# Nanobody mutations against an archaeal phosphotyrosine protein phosphatase

Target phosphatase: MKKKNVLFVCTGNINRSKTAEELFKEWERLKVKSAGIYWAAKTPLSRELIDWADIIFVMEELHNNYIANWFPDALGKVVILGIEDVYITNDPRLITILKKNVIPYLKRLLKK

Starting nanobody: EVQLVESGGGLVQAGGSLRLSCVASGITGGLINMAWYRQPPGNERDWVATINNDVTAYADSVKGRFTVSRDNAKNTLYLQMNSLEPEDTATYYCWDNPHFIWGQGTLVTVSS

Predicted complex (target, then binder):
């Protein structure tokens, strides 16, 4: 079965999106990447990543607005998780929120 | 089970207007992230417009002529198409992001 491409986006690509990438990259049927909207992010968001993704999870509404402004054709692939920038990498509370909010979308994505 | 049913397509003269509807069934929590795509005869499916939460985006070819909107009380997505051109001829599809589902499409033909 063809793997599905999942992109996680936050601002700096340090804590939230990196935690999400590491958490979900172990799923057999997924290819997972992460990026940031900040120009100096560890992995800056790009047209290539946008086009690669089947679904884009963003942490906050400001990331959705960024995509609407710079990559409007991808807006329909964006899911806003509503996860504030208050967690360090691999914080157990962040992991719990990510599993709760992301897994239902992944199950529907893989069902298709 | 989520289902999307488009309607409102038909034959219209250039310069005319049409309003497409997409009625969603089986969705709880309202229409969050939905889009319109179109497939011209013999071509690939192209993005037209998206509404994601309160943010809208449009393809350059339809900006100023098309308006996407929704009525959550009726679980219905709309596409108002004004100043129609022959190049707008296509089958128009409704897309629901949270459930990864397409409608069956409604044909729009614009004659000169």
């Amino acid at each position: 079965m063809k793997k599905k491409n999942v992109l996680f986006v936050c601002t700096g690509n340090i804590n939230r999106s990196k935690t999400a990438e590491e958490l979900f990259k172990e799923w057999e049927r997924l290819k997972v990447k992460s990026a940031g909207i900040y120009w100096a992010a560890k992995t800056p968001l790009s047209r290539e990543l946008i086009d690669w993704a089947d679904i884009i999870f963003v942490m906050e509404e400001l990331h959705n607005n960024y995509i609407a402004n710079w990559f409007p054709d991808a807006l329909g692939k964006v899911v806003i998780l509503g996860i504030e920038d208050v967690y360090i990498t691999n914080d157990p509370r962040l992991i719990t929120i990510l599993k709760k909010n992301v897994i239902p979308y992944l199950k529907r994505l893989l069902k298709k | 089970e989520v289902q999307l049913v488009e309607s409102g397509g038909g034959l219209v003269q250039a310069g005319g207007s049409l309003r497409l509807s997409c009625v969603a069934s089986g969705i709880t929590g309202g229409l969050i992230n939905m889009a319109w795509y179109r497939q011209p005869p013999g071509n690939e499916r192209d993005w037209v417009a998206t509404i994601n939460n309160d943010v809208t985006a449009y393809a350059d070819s339809v900006k100023g002529r098309f308006t996407v909107s929704r009525d959550n009380a009726k679980n219905t997505l709309y596409l108002q198409m004004n100043s129609l051109e022959p190049e707008d001829t296509a089958t128009y599809y409704c897309w629901d992001n949270p459930h990864f589902i397409w409608g069956q499409g409604t044909l729009v033909t614009v004659s000169s």

The site centred on the target's Gly76–Lys77 loop, between helical Pro72, Asp73 and Leu75 and the strand from Val78 to Ile80. On one side lay a helix bearing Glu61, Asn64 and Asn65. On the other lay strand residue Ile55, helical Tyr105, Arg108 and Leu109, and terminal Lys112.

Residues are numbered sequentially along each chain, not by an antibody scheme. All structures and binding outcomes here were computed, and none was measured.

## H99F

The binder's His99, in CDR3, rested against target Arg108. The predicted effect of phenylalanine was positive, and this candidate became the current lead. Phe99 kept that contact, perhaps offering arginine a better stacking face. Binder Trp95 gained packing with target Gly76, while binder Asn97 and Pro98 lost theirs with Gly76 and Tyr105, respectively.

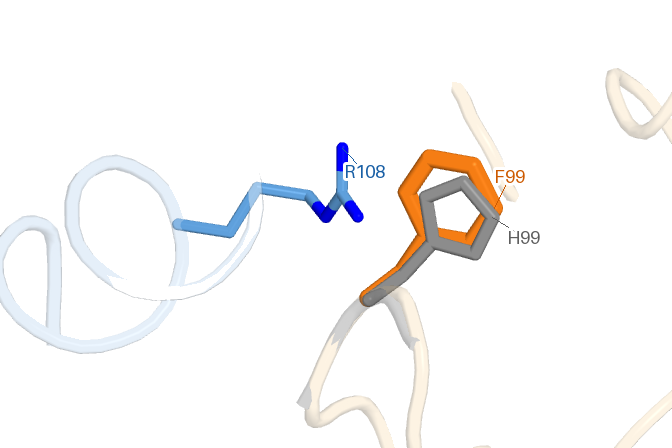
H99F beside target Arg108, with the old side chain gray, the new one orange and the target blue. Only one of the repeated predictions is pictured each time, with dashes for its possible hydrogen bonds; the text counts only contacts that most of the models share.

## N33D

In CDR1, Asn33 lay against target Gly76 and hydrogen-bonded to the backbone of Leu75, Gly76 and Val78. Aspartate was predicted to diminish binding sharply, and no reliable pose emerged. It cannot donate the amide's hydrogen bonds, and its charge probably suited the backbone carbonyls poorly.

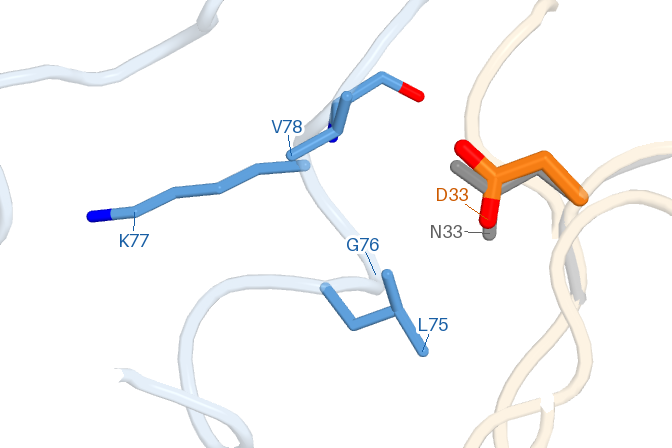
N33D with target Leu75, Gly76, Lys77 and Val78.

## V55E

Val55 of CDR2 only grazed target Asn64, Asn65, Ala68 and Leu75. Glutamate had a strongly negative predicted effect. The complex could not be modelled with confidence, possibly because a partly buried charge was costly beside this helix.

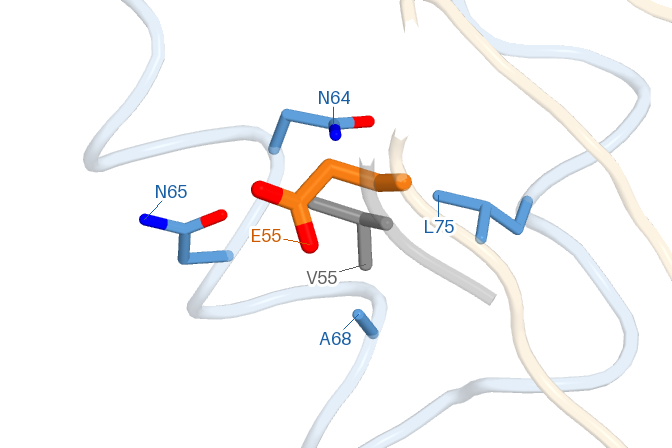
V55E near target Asn64, Asn65, Ala68 and Leu75.

## A57W

Also in CDR2, Ala57 sat against target Pro72. With tryptophan, predicted binding fell steeply and the nanobody had no convincing placement. The large ring may have lacked room where a methyl group had fitted.

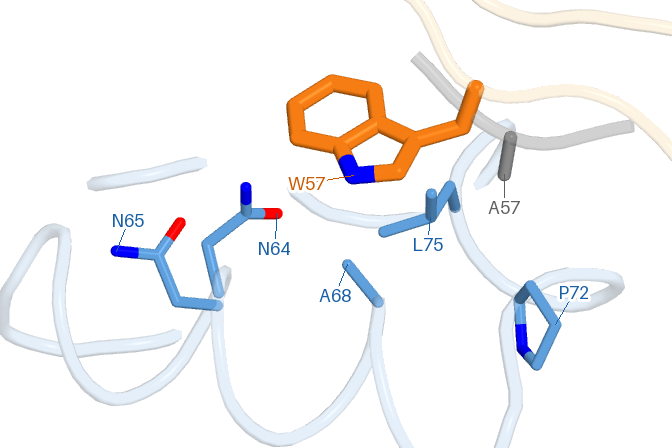
A57W with target Asn64, Asn65, Ala68, Pro72 and Leu75.

## N97Y

Asn97 of CDR3 hydrogen-bonded to the target's Gly76 backbone. Tyrosine was predicted to diminish binding greatly. It packed against Gly76 and Lys77 without that bond. Binder Asn53 gained contact with target Ile80, but binder Asn33 lost its bond to Leu75 and Trp95 its packing on Gly76. The added surface apparently could not replace the polar fit.

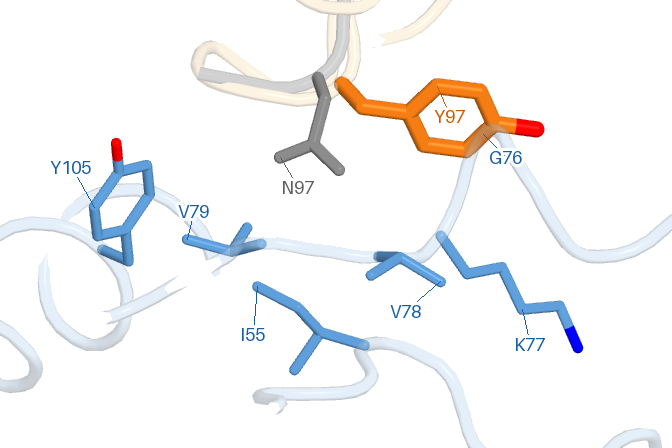
N97Y among target Ile55, Gly76, Lys77, Val78, Val79 and Tyr105.

## N33F

Phenylalanine replaced binder Asn33, which bonded to the target backbone at Leu75, Gly76 and Val78. The predicted effect was strongly negative, with no dependable pose. Like aspartate, phenylalanine lacks a side-chain hydrogen-bond donor, suggesting that this position needed one.

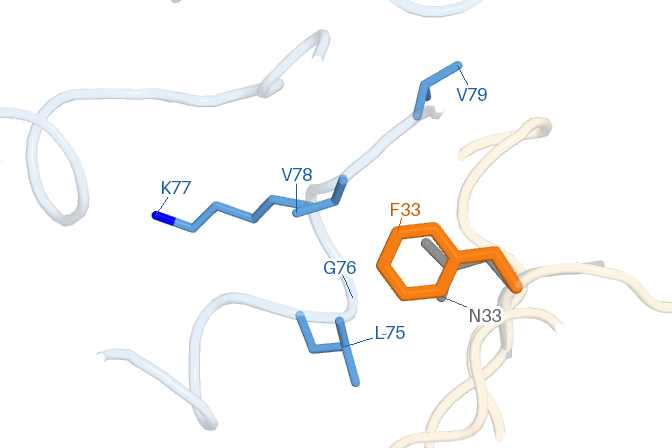
N33F laid onto the earlier design's pose, beside target Leu75 through Val79.

## D54G, V55P and P98R

In CDR2, Asp54 had no lasting target contact, and Val55 skimmed Asn64, Asn65, Ala68 and Leu75. The backbone of CDR3's Pro98 hydrogen-bonded to target Arg108. Together the mutations were predicted to boost binding, and all were carried forward.

Arg98 kept the backbone bond and packed against target Tyr105. Gly54 lightly touched target Glu61 and Ile80, and Pro55 brushed Glu61 and Asn65. Binder Trp47 gained packing with Leu75, Asn97 with Lys77, and Trp95 bonded to the Gly76 backbone, while Asn33 retained only its Val78 bond. Arginine's reach or a reshaped CDR2 may have helped, but no mutation was tested separately.

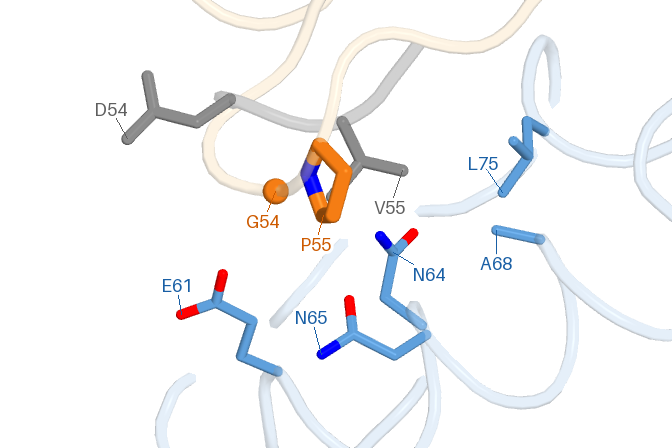
V55P and D54G with target Glu61, Asn64, Asn65, Ala68 and Leu75.

## T28D

Thr28 in CDR1 made no persistent contact with the target. The predicted effect of aspartate was essentially neutral, so the current lead stood. Asp28 likewise found no partner, which probably explained the tolerance.

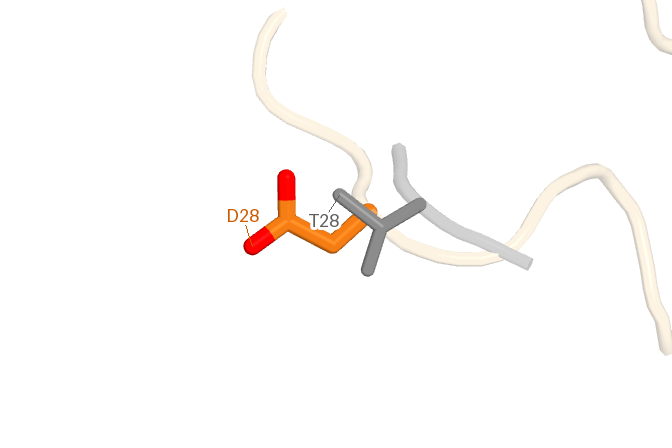
T28D, with no target residue close enough to draw.

## T56I

CDR2's Thr56 had no stable partner on the target. Isoleucine was predicted to boost binding and joined the current lead. It made no stable contact either, so the contacts did not explain the gain.

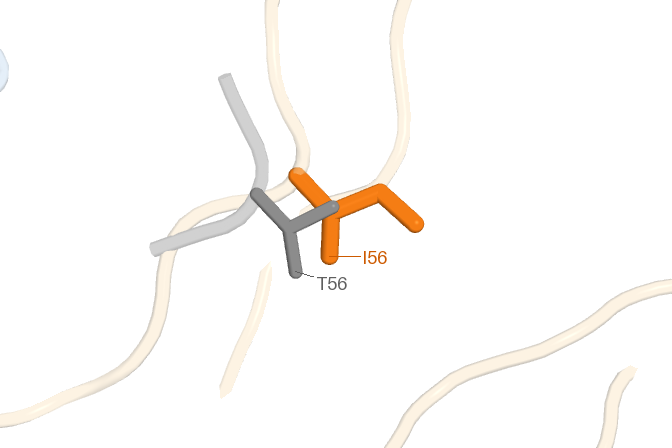
T56I, with no target residue within drawing distance.

## F100E

Phe100 of CDR3 nestled among target Ile55, Tyr105, Arg108, Leu109 and Lys112. For glutamate the predicted effect was severely negative, leaving no credible pose. Despite the nearby positive charges, this patch seemed to need nonpolar bulk, which arginine and lysine can also contact through their long stems.

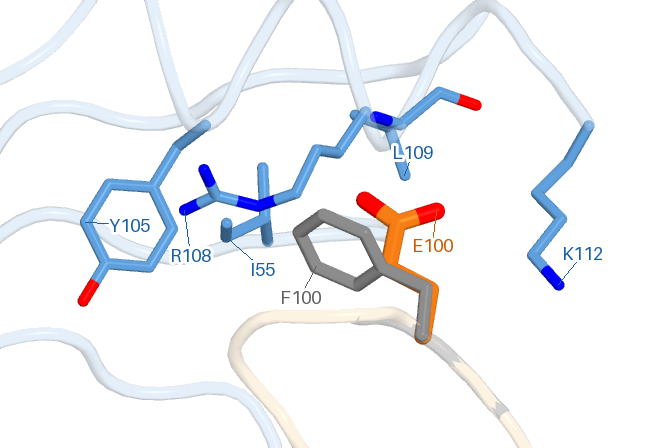
F100E laid onto the earlier design's pose, among target Ile55, Tyr105, Arg108, Leu109 and Lys112.

## T50S, N52Q and A57L

In CDR2, Thr50 packed against target Leu75 and bonded to the Gly76 backbone, Asn52 bonded to target Asn64, and Ala57 now just brushed Leu75. The combination was predicted to diminish binding heavily. No pose was trustworthy. Changing these side-chain sizes may have spoiled a close fit, though their separate effects were unresolved.

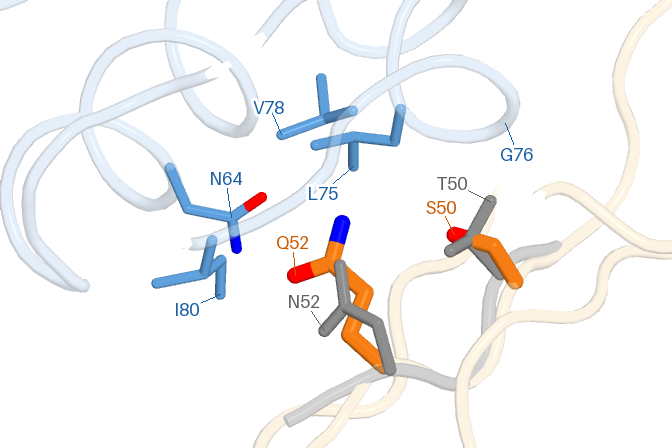
N52Q and T50S laid onto the earlier design's pose, with target Asn64, Leu75, Gly76, Val78 and Ile80.

## N53G

Asn53 in CDR2 made only glancing contact with target Glu61 and Ile80. Glycine had a positive predicted effect and was kept. Gly53 still brushed Ile80, and binder Asn97 regained packing on target Gly76. Glycine's backbone freedom may have let the turn settle more comfortably.

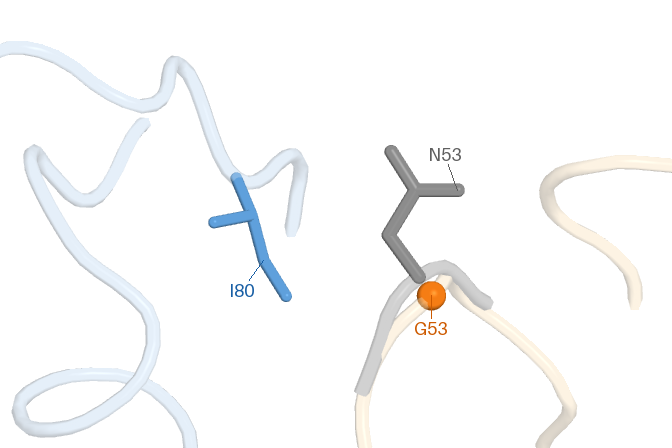
N53G beside target Ile80.

## F100L

Leucine replaced binder Phe100, whose ring contacted target Ile55, Tyr105, Arg108, Leu109 and Lys112. A large negative effect was predicted. Leu100 retained Arg108, Leu109 and Lys112, and its backbone gained a bond to Lys112, but it lost Ile55 and Tyr105. Hydrophobicity alone appeared insufficient without the ring's reach and shape.

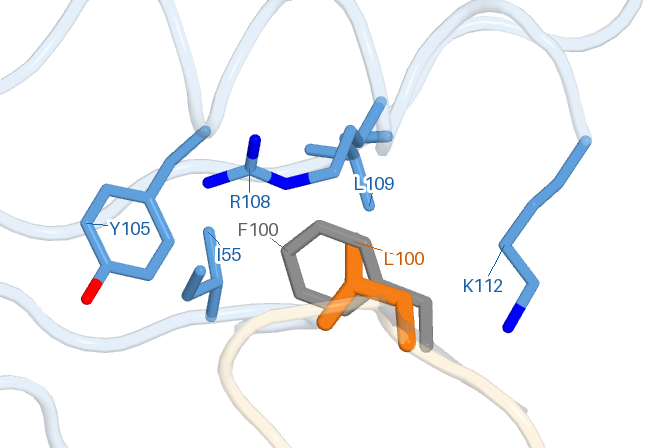
F100L among target Ile55, Tyr105, Arg108, Leu109 and Lys112.

## T50R

Binder Thr50 combined packing on target Leu75 with a bond to the Gly76 backbone. Arginine was predicted to diminish binding drastically and gave no reliable complex. Its long, charged side chain probably could not fit so close to the loop.

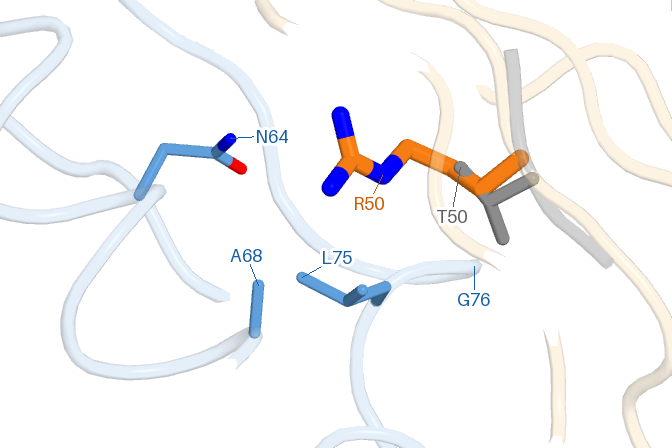
T50R with target Asn64, Ala68, Leu75 and Gly76.

## A35T, G54Q and N97G

CDR1's Ala35 grazed target Gly76, and binder Gly54 grazed Glu61, Asn64 and Ile80. Binder Asn97 bonded to the backbone of Gly76 and Val78 and packed against Gly76 and Lys77. The joint predicted effect was negative, and the current lead stood.

Thr35 still grazed Gly76, Gln54 had no steady partner, and Gly97 merely brushed Gly76 and Tyr105. Binder Asn33 regained its Gly76 contacts, and Asn52 traded its Asn64 bond for the Leu75 backbone. Binder Trp47 lost Leu75, and Thr50 lost its Gly76 bond. Removing the Asn97 amide was a plausible cause, consistent with N97Y, but was not isolated.

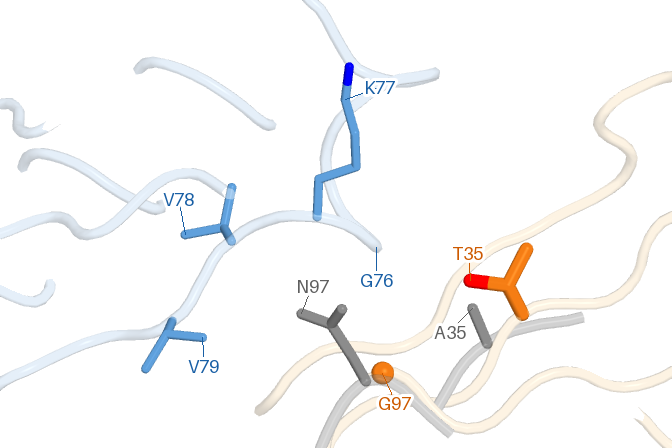
N97G and A35T beside target Gly76 through Val79.

## T50S

This candidate changed only binder Thr50, the partner of target Leu75 and Gly76. Serine's predicted effect was strongly negative. It still touched Leu75 but lost the Gly76 bond. Binder Asn52 gained contacts with Asn64 and Leu75, whereas Trp47 lost its Leu75 packing, Trp95 its Gly76 bond and Asn97 its Val78 bond. Threonine's methyl group probably oriented its hydroxyl and steadied this network. The mutation might alone have accounted for the earlier result with N52Q and A57L.

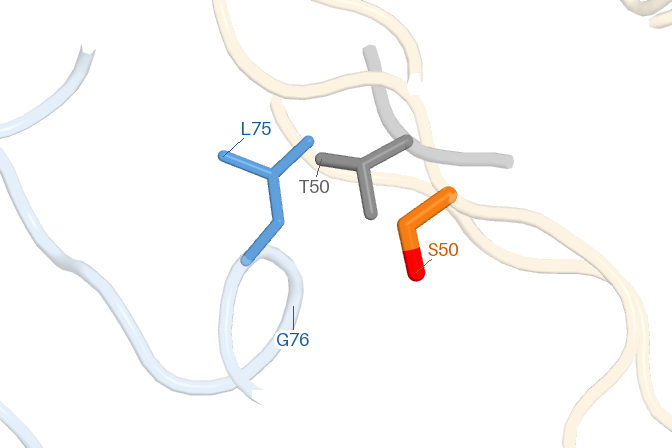
T50S beside target Leu75 and Gly76.

## F100S

Serine replaced binder Phe100 against target Ile55, Tyr105, Arg108, Leu109 and Lys112. It was predicted to diminish binding greatly, and no convincing pose was found. A small polar group presumably left the patch uncovered, agreeing with the other losses of this ring.

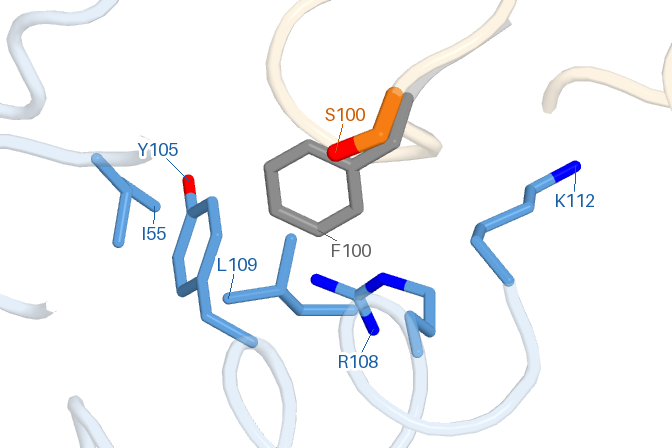
F100S laid onto the earlier design's pose, with target Ile55, Tyr105, Arg108, Leu109 and Lys112.

## The resulting design and what the predictions favor

The best candidate carried N53G, D54G, V55P, T56I, P98R and H99F. Its predicted binding was far better than the starting nanobody's, and its interface was modelled with confidence.

Final nanobody: EVQLVESGGGLVQAGGSLRLSCVASGITGGLINMAWYRQPPGNERDWVATINGGPIAYADSVKGRFTVSRDNAKNTLYLQMNSLEPEDTATYYCWDNRFFIWGQGTLVTVSS

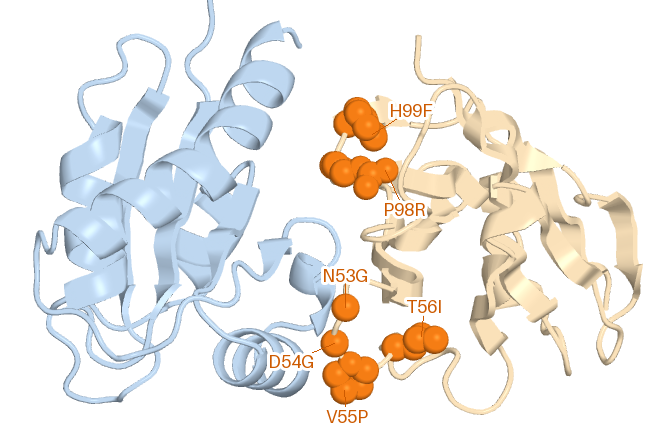
The final complex, with the target pale blue, the binder pale orange and side chains that differ from the start as orange spheres.

The predictions favor precisely placed hydrogen bonds to the target backbone at Gly76 and Val78, supplied by binder Asn33, Thr50, Trp95 and Asn97. Neutral amides suit positions 33 and 97, and threonine's branched side chain suits 50. Alongside them, framework Trp47 covered target Pro72, Asp73 and Leu75, and binder Asn52 bonded to Asn64, although positions 47, 52 and 95 were never varied alone.

At the patch around target Tyr105 and Arg108, the predictions favor aromatic rings at binder positions 99 and especially 100, with Arg98 supported only as part of a combination. In CDR2, they favor the Gly53–Gly54–Pro55–Ile56 stretch, which touched the target little.

They argue against acidic residues at binder positions 33, 55 and 100, bulky replacements at 33, 50, 57 and 97, and even conservative trimming of Thr50 or Phe100.